# Recognition of a putative alkylhydroperoxidase by a nanobody

The target was a putative alkylhydroperoxidase from Actinomycetes.

Target sequence: MARIALRDPATMTPRERELYDLFPINLVRAMLVADPDITEAFLRQGNALQNAALSPALRELTILRVAALTGCDYERHHHEPRAKQVGVPDQDIAAATTGDLSALDPTQAALLRYAEECVTQQKADAATFEAARAALGEEGTAIATMLIGHYVLNAIFAENLEVDVDQRPPDWSAADNTGRARREER

Starting nanobody, numbered sequentially along the chain: EVQLQASGGGFVQPGGSLRLSCAASGYTAGIVVMGWFRQAPGKEREFVSAIRTVLRVKTYYADSVKGRFTISRDNSKNTVYLQMNSLRAEDTATYYCAPLFSLYGVAEVEDYSYWGQGTQVTVSS

Structure prediction before any mutation:
């Protein structure tokens, strides 16, 4: 029940089609209504975050926690299967969604508490920030902070435009191949 | 970690009013909704009302209370209020407040895992 008409794949310009084919999901159809350059920049940032130094488990748990805090069914629909694919146990996936962080290991709990405060307070309390920095290091904390912001942006966009969830979960193999697998082939 | 204090219950005649409050303390940063539920003797706990505690105010009401009950919040005190007007005998129950750490399942009792002590509301002639 989108609030705006999404780009129809059948009528896309060649530039729009090229971008859509990189990740053919309804979110991209919605972003293309705004601008192809904006869409490309978004896809590049998303791909960089998928391949950043933060472990896949920490990444996906953080995304799921942000989705729950913002009520973003679109993100949940895409990232629950992704979390399972990268080996996150079902009980940890549930913990990220419900906010019962006591079941998570200390690093996961520190990061998700940091995510909660970033989302609900905009600025995390000093003790929460320090726990995240101690657990992740400075590079990991900076990556995590960017990740949190990226998925808040996603939630604002998807929820306000009422972007319908895709009929099938997305195929993440293209993102995985573009990053690590292709570099290793060379 | 989170602690909840519900209050404001009492005895009231049909058509009367009561105001319930629920104060949250301890760790509250993950809370995004505060909900009110009620349980009459021999019945299951049921949804009454909820309010989003972050971002823009958004309120939720069970059909049975819509138009009679008003939920509000004071985030500076981490407190939500339930103004109950035009009370009826069927509103008699123990009223519970609970925090929700997700915007999913706002009206679903099974999605709330932390419960405070209830406060008794009795509507009787």
């Amino acid at each position: 029940m989108a609030r705006i008409a999404l780009r129809d794949p059948a009528t896309m310009t060649p530039r729009e089609r090229e971008l859509y084919d990189l990740f053919p999901i309804n979110l991209v159809r919605a972003m293309l209504v705004a601008d192809p350059d904006i869409t490309e920049a978004f896809l590049r940032q998303g791909n960089a975050l998928q391949n950043a130094a933060l472990s896949p488990a920490l990444r996906e748990l953080t995304i799921l926690r942000v989705a729950a805090l913002t009520g973003c069914d679109y993100e949940r629909h895409h990232h629950e299967p992704r979390a399972k694919q990268v080996g996150v146990p079902d009980q940890d996936i549930a913990a990220a969604t419900t906010g019962d962080l006591s079941a998570l290991d200390p690093t996961q709990a520190a990061l998700l508490r940091y995510a909660e405060e970033c989302v609900t307070q905009q600025k995390a309390d000093a003790a929460t920030f320090e726990a995240a920095r101690a657990a992740l290091g400075e590079e990991g904390t900076a990556i995590a902070t960017m990740l949190i912001g990226h998925y808040v942006l996603n939630a604002i966009f998807a929820e306000n435009l009422e972007v319908d969830v895709d009929q099938r979960p997305p195929d993440w193999s293209a993102a995985d191949n573009t990053g690590r697998a292709r570099r290793e082939e060379r | 970690e989170v602690q909840l204090q519900a209050s404001g219950g009492g005895f009231v005649q049909p058509g009367g009013s009561l105001r319930l409050s629920c104060a949250a303390s301890g760790y509250t940063a993950g809370i995004v909704v505060m909900g009110w539920f009620r349980q009459a003797p021999g019945k299951e706990r049921e949804f009454v009302s909820a309010i989003r505690t972050v971002l823009r105010v958004k309120t939720y009401y069970a059909d049975s209370v819509k138009g009679r009950f008003t939920i509000s919040r004071d985030n500076s005190k981490n407190t939500v209020y339930l103004q109950m007007n035009s009370l009826r005998a069927e509103d008699t129950a123990t009223y519970y407040c609970a925090p929700l750490f997700s915007l999913y399942g706002v009206a679903e009792v099974e999605d709330y895992s932390y419960w405070g002590q209830g406060t008794q509301v009795t509507v009787s002639s």

All structures and binding outcomes here are computed predictions, with no measured affinities behind them.

## Phe101 to Asn

The starting nanobody served as the first template, the design on which mutants were built. Its Phe101, in CDR3, hydrogen-bonded through the backbone to the target's Arg65. Changing it to Asn left predicted binding about the same. Asn101 kept the bond, which does not require an aromatic side chain. The template was retained.

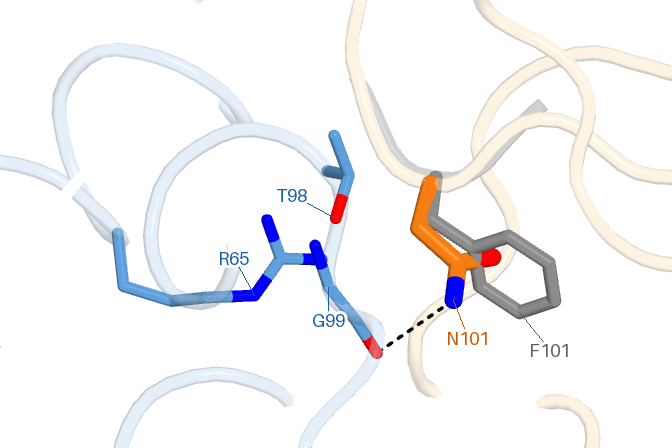
Phe101 to Asn near target Arg65, Thr98 and Gly99, with the old side chain in gray, the new one in orange and the target's residues in blue. Each close-up shows one of several predicted models, with close polar atoms joined by dashes; the discussion ignores those that don't recur across predictions.

## Leu103 to Gly

Leu103, also in CDR3, shared a backbone-to-backbone hydrogen bond with the target's Ala68 and lay against Leu69, Thr70 and Gly71 at the end of that helix. The Gly mutant was predicted to bind better and became the template.

Gly103 gave up the packing but preserved the bond. In CDR2, Arg52 gained a hydrogen bond to the backbone of target Thr70, and Leu55 met target Ile156. Removing the side chain may have let the nanobody settle closer.

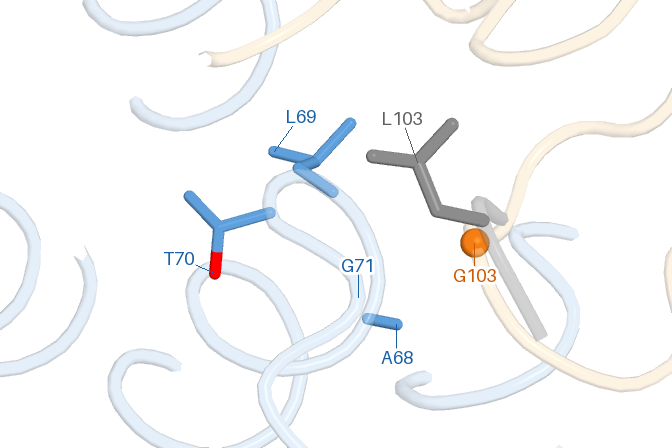
Leu103 to Gly beside target Ala68, Leu69, Thr70 and Gly71.

## Leu55 to Arg

The nanobody's Leu55 now rested on the target's Thr70 and Ile156. With Arg in its place, predicted binding was worse.

Arg55 found no lasting contact, and although binder Val54 gained packing against target Thr120, the bond from Arg52 to the target was lost. A long, charged side chain probably suited this largely nonpolar patch poorly. Leu55 stayed.

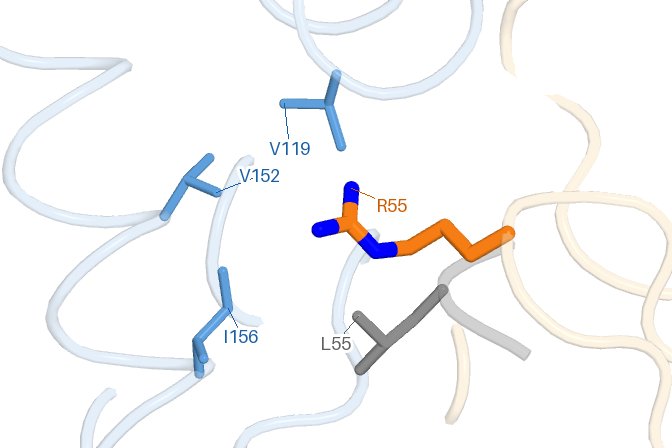
Leu55 to Arg near target Val119, Val152 and Ile156, with the old binder laid onto the new pose.

## Ser102 to Leu

Ser102 of CDR3 sat against the target's Ala68. Its mutation to Leu gave a design predicted to bind far worse. No reliable bound arrangement emerged, so new contacts could not be assigned, but the site may have been too tight for leucine. The mutation was dropped.

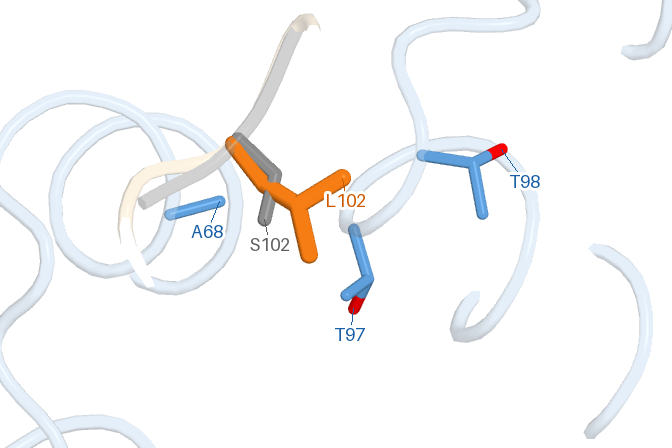
Ser102 to Leu near target Ala68, Thr97 and Thr98.

## Arg56 to Asn with Phe101 to Asn

This mutant combined Arg56 to Asn, at a CDR2 position without a persistent target contact, and Phe101 to Asn, at the backbone link to target Arg65. It was predicted to bind better, and both mutations entered the template.

Asn56 also stayed clear of the target, and Asn101 kept the link, so the contacts did not explain the gain. Asn101 alone had been neutral on an earlier template, but Asn56 was never tested separately, and the credit could not be assigned.

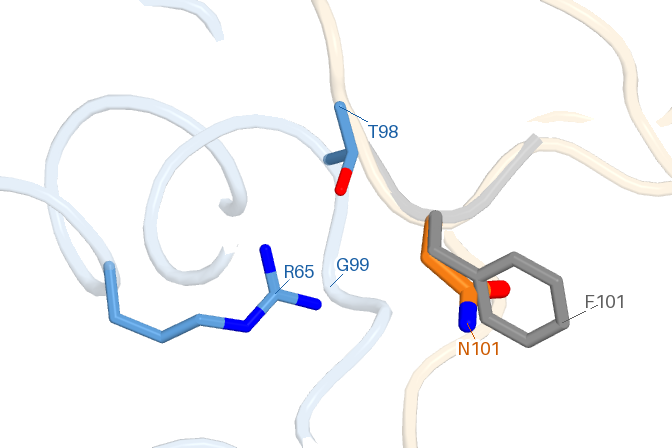
Phe101 to Asn, one of the paired mutations, near target Arg65, Thr98 and Gly99.

## Asn101 to His

Asn101, bonded through its backbone to the target's Arg65, was next replaced by His. The prediction scarcely moved. His101 made the same bond, as Phe and Asn had, suggesting that the main chain mattered more here than the side chain. The template kept Asn.

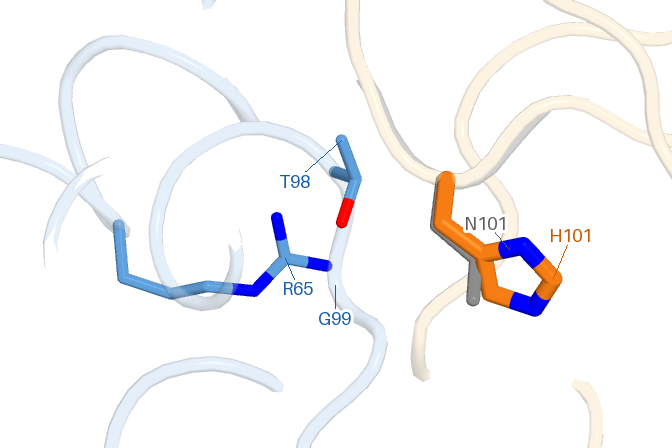
Asn101 to His near target Arg65, Thr98 and Gly99.

## Val32 to Ala

In CDR1, Val32 leaned on the target's Leu69. Shortening it to Ala produced a mutant predicted to bind better, which became the template.

Ala32 still reached Leu69, and binder Val54 now touched that residue too. Within CDR1, Tyr27 gained packing against target Glu117, and the Gly30 backbone formed a hydrogen bond to target Arg65. The smaller side chain probably allowed the surrounding loops to fit more closely.

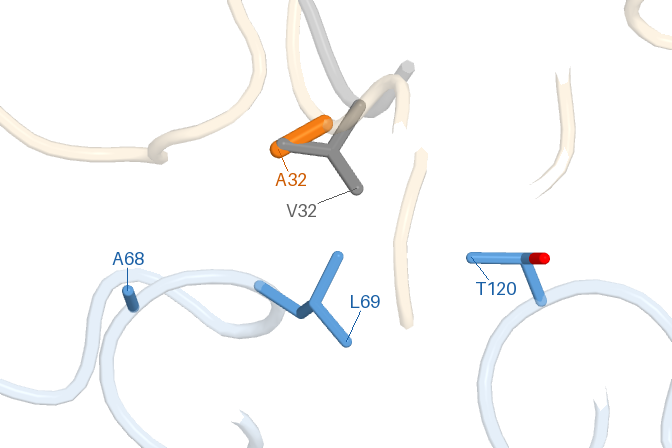
Val32 to Ala near target Ala68, Leu69 and Thr120.

## Ser102 to Ile

In this template, the nanobody's Ser102 only grazed the target's Ala68 and Thr97. The Ile mutant was predicted to bind far worse and was set aside.

Ile102 held no consistent contact, and the disturbance spread. Binder Tyr104 lost its hydrogen bond to the target's Ala67 backbone, while binder Tyr27 and Ala29 lost their packing against target Glu117 and Gln121, respectively. Taken with the Leu result, this suggested that a bulky hydrophobic residue here disrupted the seating of the nanobody.

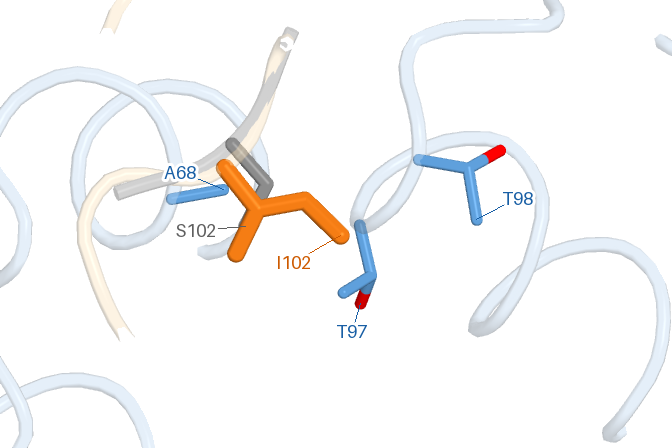
Ser102 to Ile near target Ala68, Thr97 and Thr98.

## Val54 to Leu

Val54 of CDR2 was in contact with the target's Leu69 and Thr70. Lengthening it to Leu made predicted binding worse.

Leu54 still touched Leu69 but traded Thr70 for target Thr120, while binder Arg52 came to rest on Thr70. Both side chains are hydrophobic, so the difference probably lay in shape, with the compact valine fitting better. Val54 was kept.

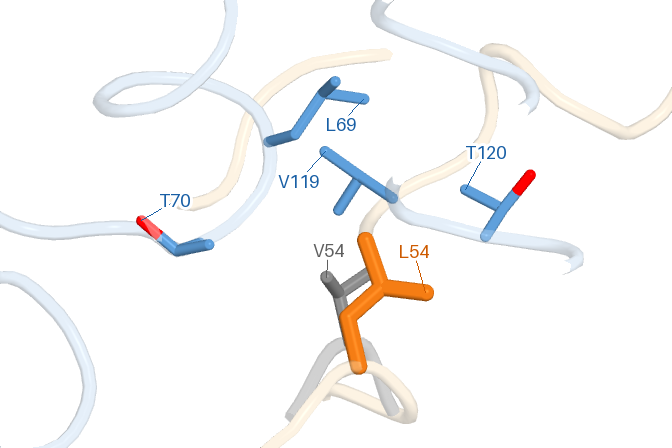
Val54 to Leu among target Leu69, Thr70, Val119 and Thr120.

## Gly103 to Phe

The nanobody's Gly103 met the target through its backbone bond with Ala68. With Phe there, the mutant was predicted to bind far worse, and no dependable complex was obtained. Predicted binding thus declined from Gly to Leu and, on this later template, fell sharply with Phe, consistent with little room beside the helix end. Gly103 remained.

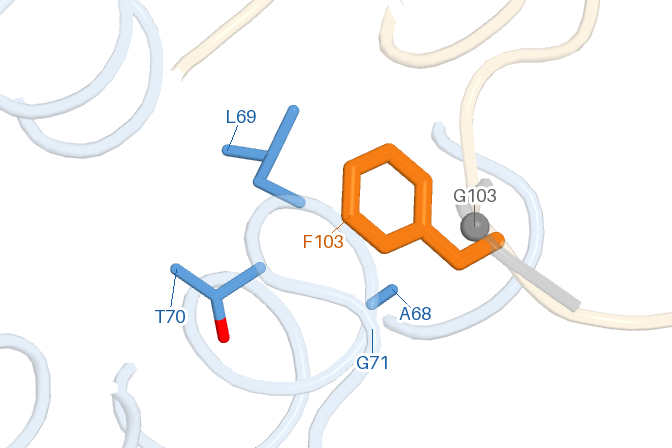
Gly103 to Phe beside target Ala68, Leu69, Thr70 and Gly71.

## Tyr27 to Asn with Val54 to Leu

Tyr27 in CDR1 lay against the target's Arg113 and Glu117 and hydrogen-bonded to Glu116, while binder Val54 touched target Leu69 and Thr70. Changing Tyr27 to Asn and Val54 to Leu together gave far worse predicted binding.

Asn27 merely brushed Arg113, Leu54 again shifted from Thr70 to Thr120, and binder Ala29 lost target Gln121. Leu54 alone had cost less on the same template, so the additional loss pointed to position 27. Asparagine probably lacked the reach and broad surface with which tyrosine covered this charged helix face. Neither mutation was adopted.

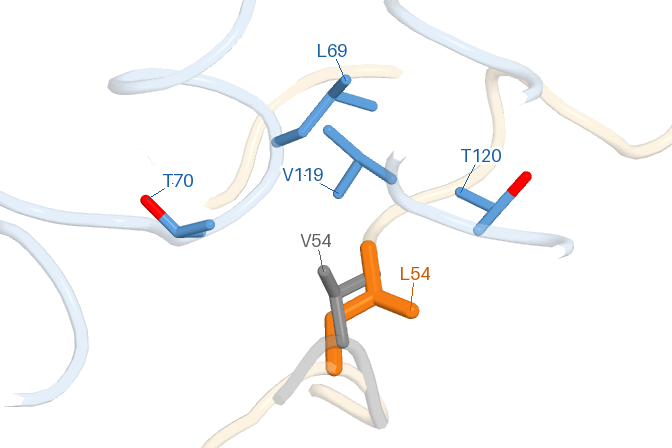
Val54 to Leu, one of the paired mutations, among target Leu69, Thr70, Val119 and Thr120.

## Gly30 to Ala with Tyr104 to Arg

This mutant paired Gly30 to Ala in CDR1 with Tyr104 to Arg in CDR3. Gly30 had made a backbone bond to target Arg65. Tyr104 had nestled among the target's Ala67, Ala68, Gly71, Cys72, Asp73, Arg76 and Thr97, hydrogen-bonding to the backbones of Ala67 and Cys72.

The pair was predicted to bind far worse and was discarded. Its placement on the target was uncertain, and either mutation, or both, could have been responsible.

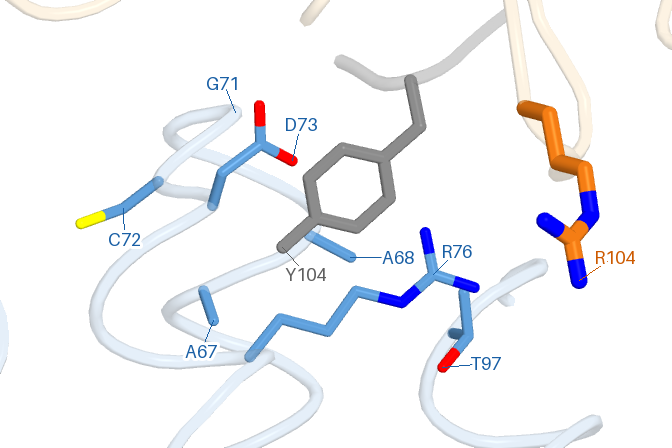
Tyr104 to Arg near target Ala67, Ala68, Gly71, Cys72, Asp73, Arg76 and Thr97, with the mutant laid onto the earlier design's pose.

## Tyr104 to Lys

Binder Tyr104, which filled the pocket running from target Ala67 to Arg76, was then changed by itself to Lys. Predicted binding was far worse, with no trustworthy docking. Although the target's Asp73 offered a negative charge, a flexible cation probably could not replace the ring's packing and the backbone-directed hydrogen bonds, and target Arg76 may have repelled it. The template was unchanged.

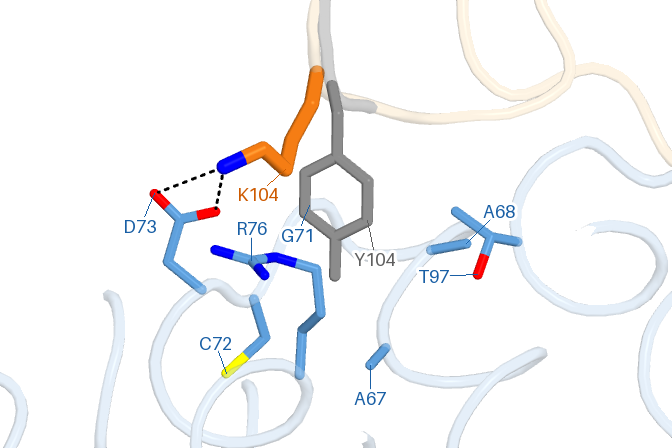
Tyr104 to Lys near target Ala67, Ala68, Gly71, Cys72, Asp73, Arg76 and Thr97.

## Tyr104 to Gln

The same tyrosine, bonded to the target's Ala67 and Cys72 backbones, was mutated to Gln. This mutant too was predicted to bind far worse, and its position could not be established. Glutamine is neutral and can form hydrogen bonds, so charge alone could not account for the losses at this site. The common factor appeared to be removal of the phenolic ring, and Tyr104 stayed.

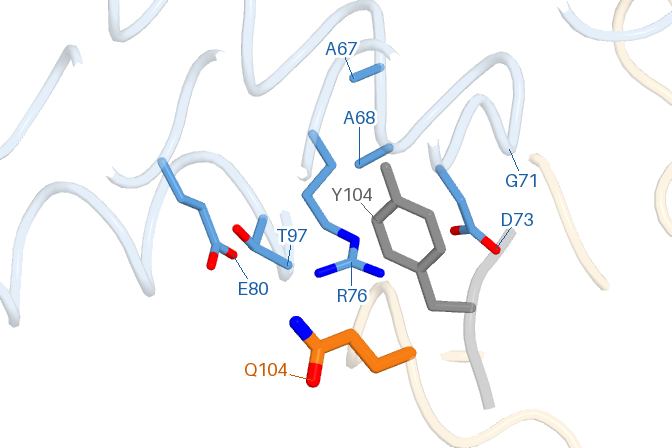
Tyr104 to Gln near target Ala67, Ala68, Gly71, Asp73, Arg76, Glu80 and Thr97.

## Gly30 to Leu

The nanobody's Gly30, whose backbone bonded to target Arg65, was replaced by Leu. The result was far worse predicted binding, without a credible bound structure. A side chain may have crowded the target, or the loop may have needed a backbone conformation that favors glycine. The mutation was not kept.

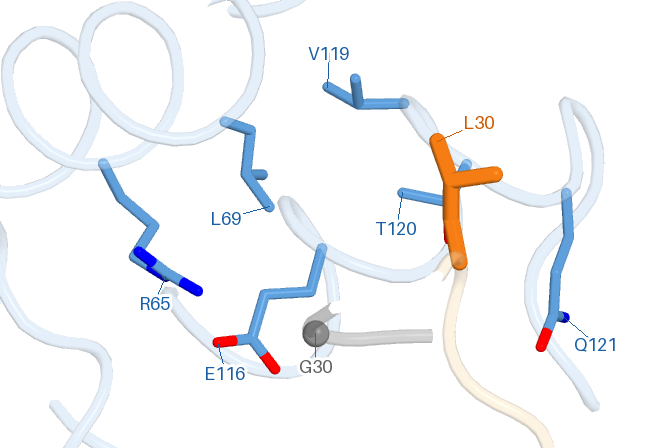
Gly30 to Leu near target Arg65, Leu69, Glu116, Val119, Thr120 and Gln121, with the mutant laid onto the earlier design's pose.

## The resulting design

The best design carried Val32 to Ala, Arg56 to Asn, Phe101 to Asn and Leu103 to Gly. It was predicted to bind far better than the starting nanobody, with moderate confidence in the modelled interface.

Its sequence: EVQLQASGGGFVQPGGSLRLSCAASGYTAGIAVMGWFRQAPGKEREFVSAIRTVLNVKTYYADSVKGRFTISRDNSKNTVYLQMNSLRAEDTATYYCAPLNSGYGVAEVEDYSYWGQGTQVTVSS

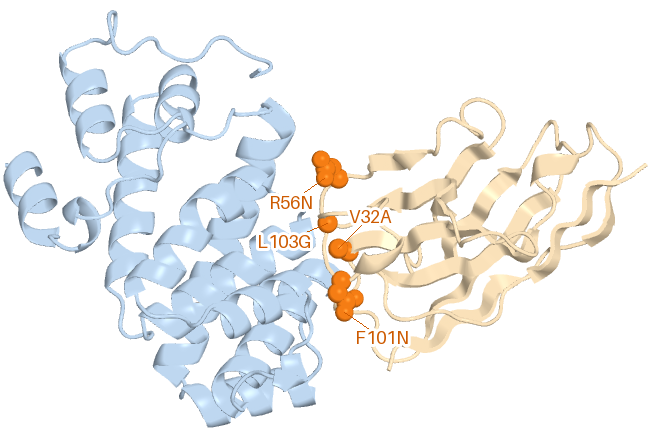
The whole final complex, with the target in pale blue, the binder in pale orange and the side chains that differ from the start as orange spheres.

## What the target wants from a binder

The predictions favored close backbone contact with the target helix spanning Arg65 to Thr70, flanked by tyrosines. Binder Tyr104 filled the pocket at the end of that helix, and Tyr27 covered target Arg113, Glu116 and Glu117. Between them, small residues were preferred: Gly30, Ala32, Ser102 and Gly103. Position 101 accepted Phe, Asn or His, each bonding to target Arg65 through the backbone.

In CDR2, the favored side chains were a compact Val54 against target Leu69 and Thr70, and a nonpolar Leu55 against target Thr70, Ala155 and Ile156. Binder Arg52 formed a salt bridge with target Glu159, and binder Ala29 a backbone hydrogen bond to target Thr120, though neither was tested by mutation.

The predictions argued against bulk at binder positions 30, 102 and 103, a longer side chain at 54, arginine at 55, and giving up either tyrosine for the polar or charged residues tried.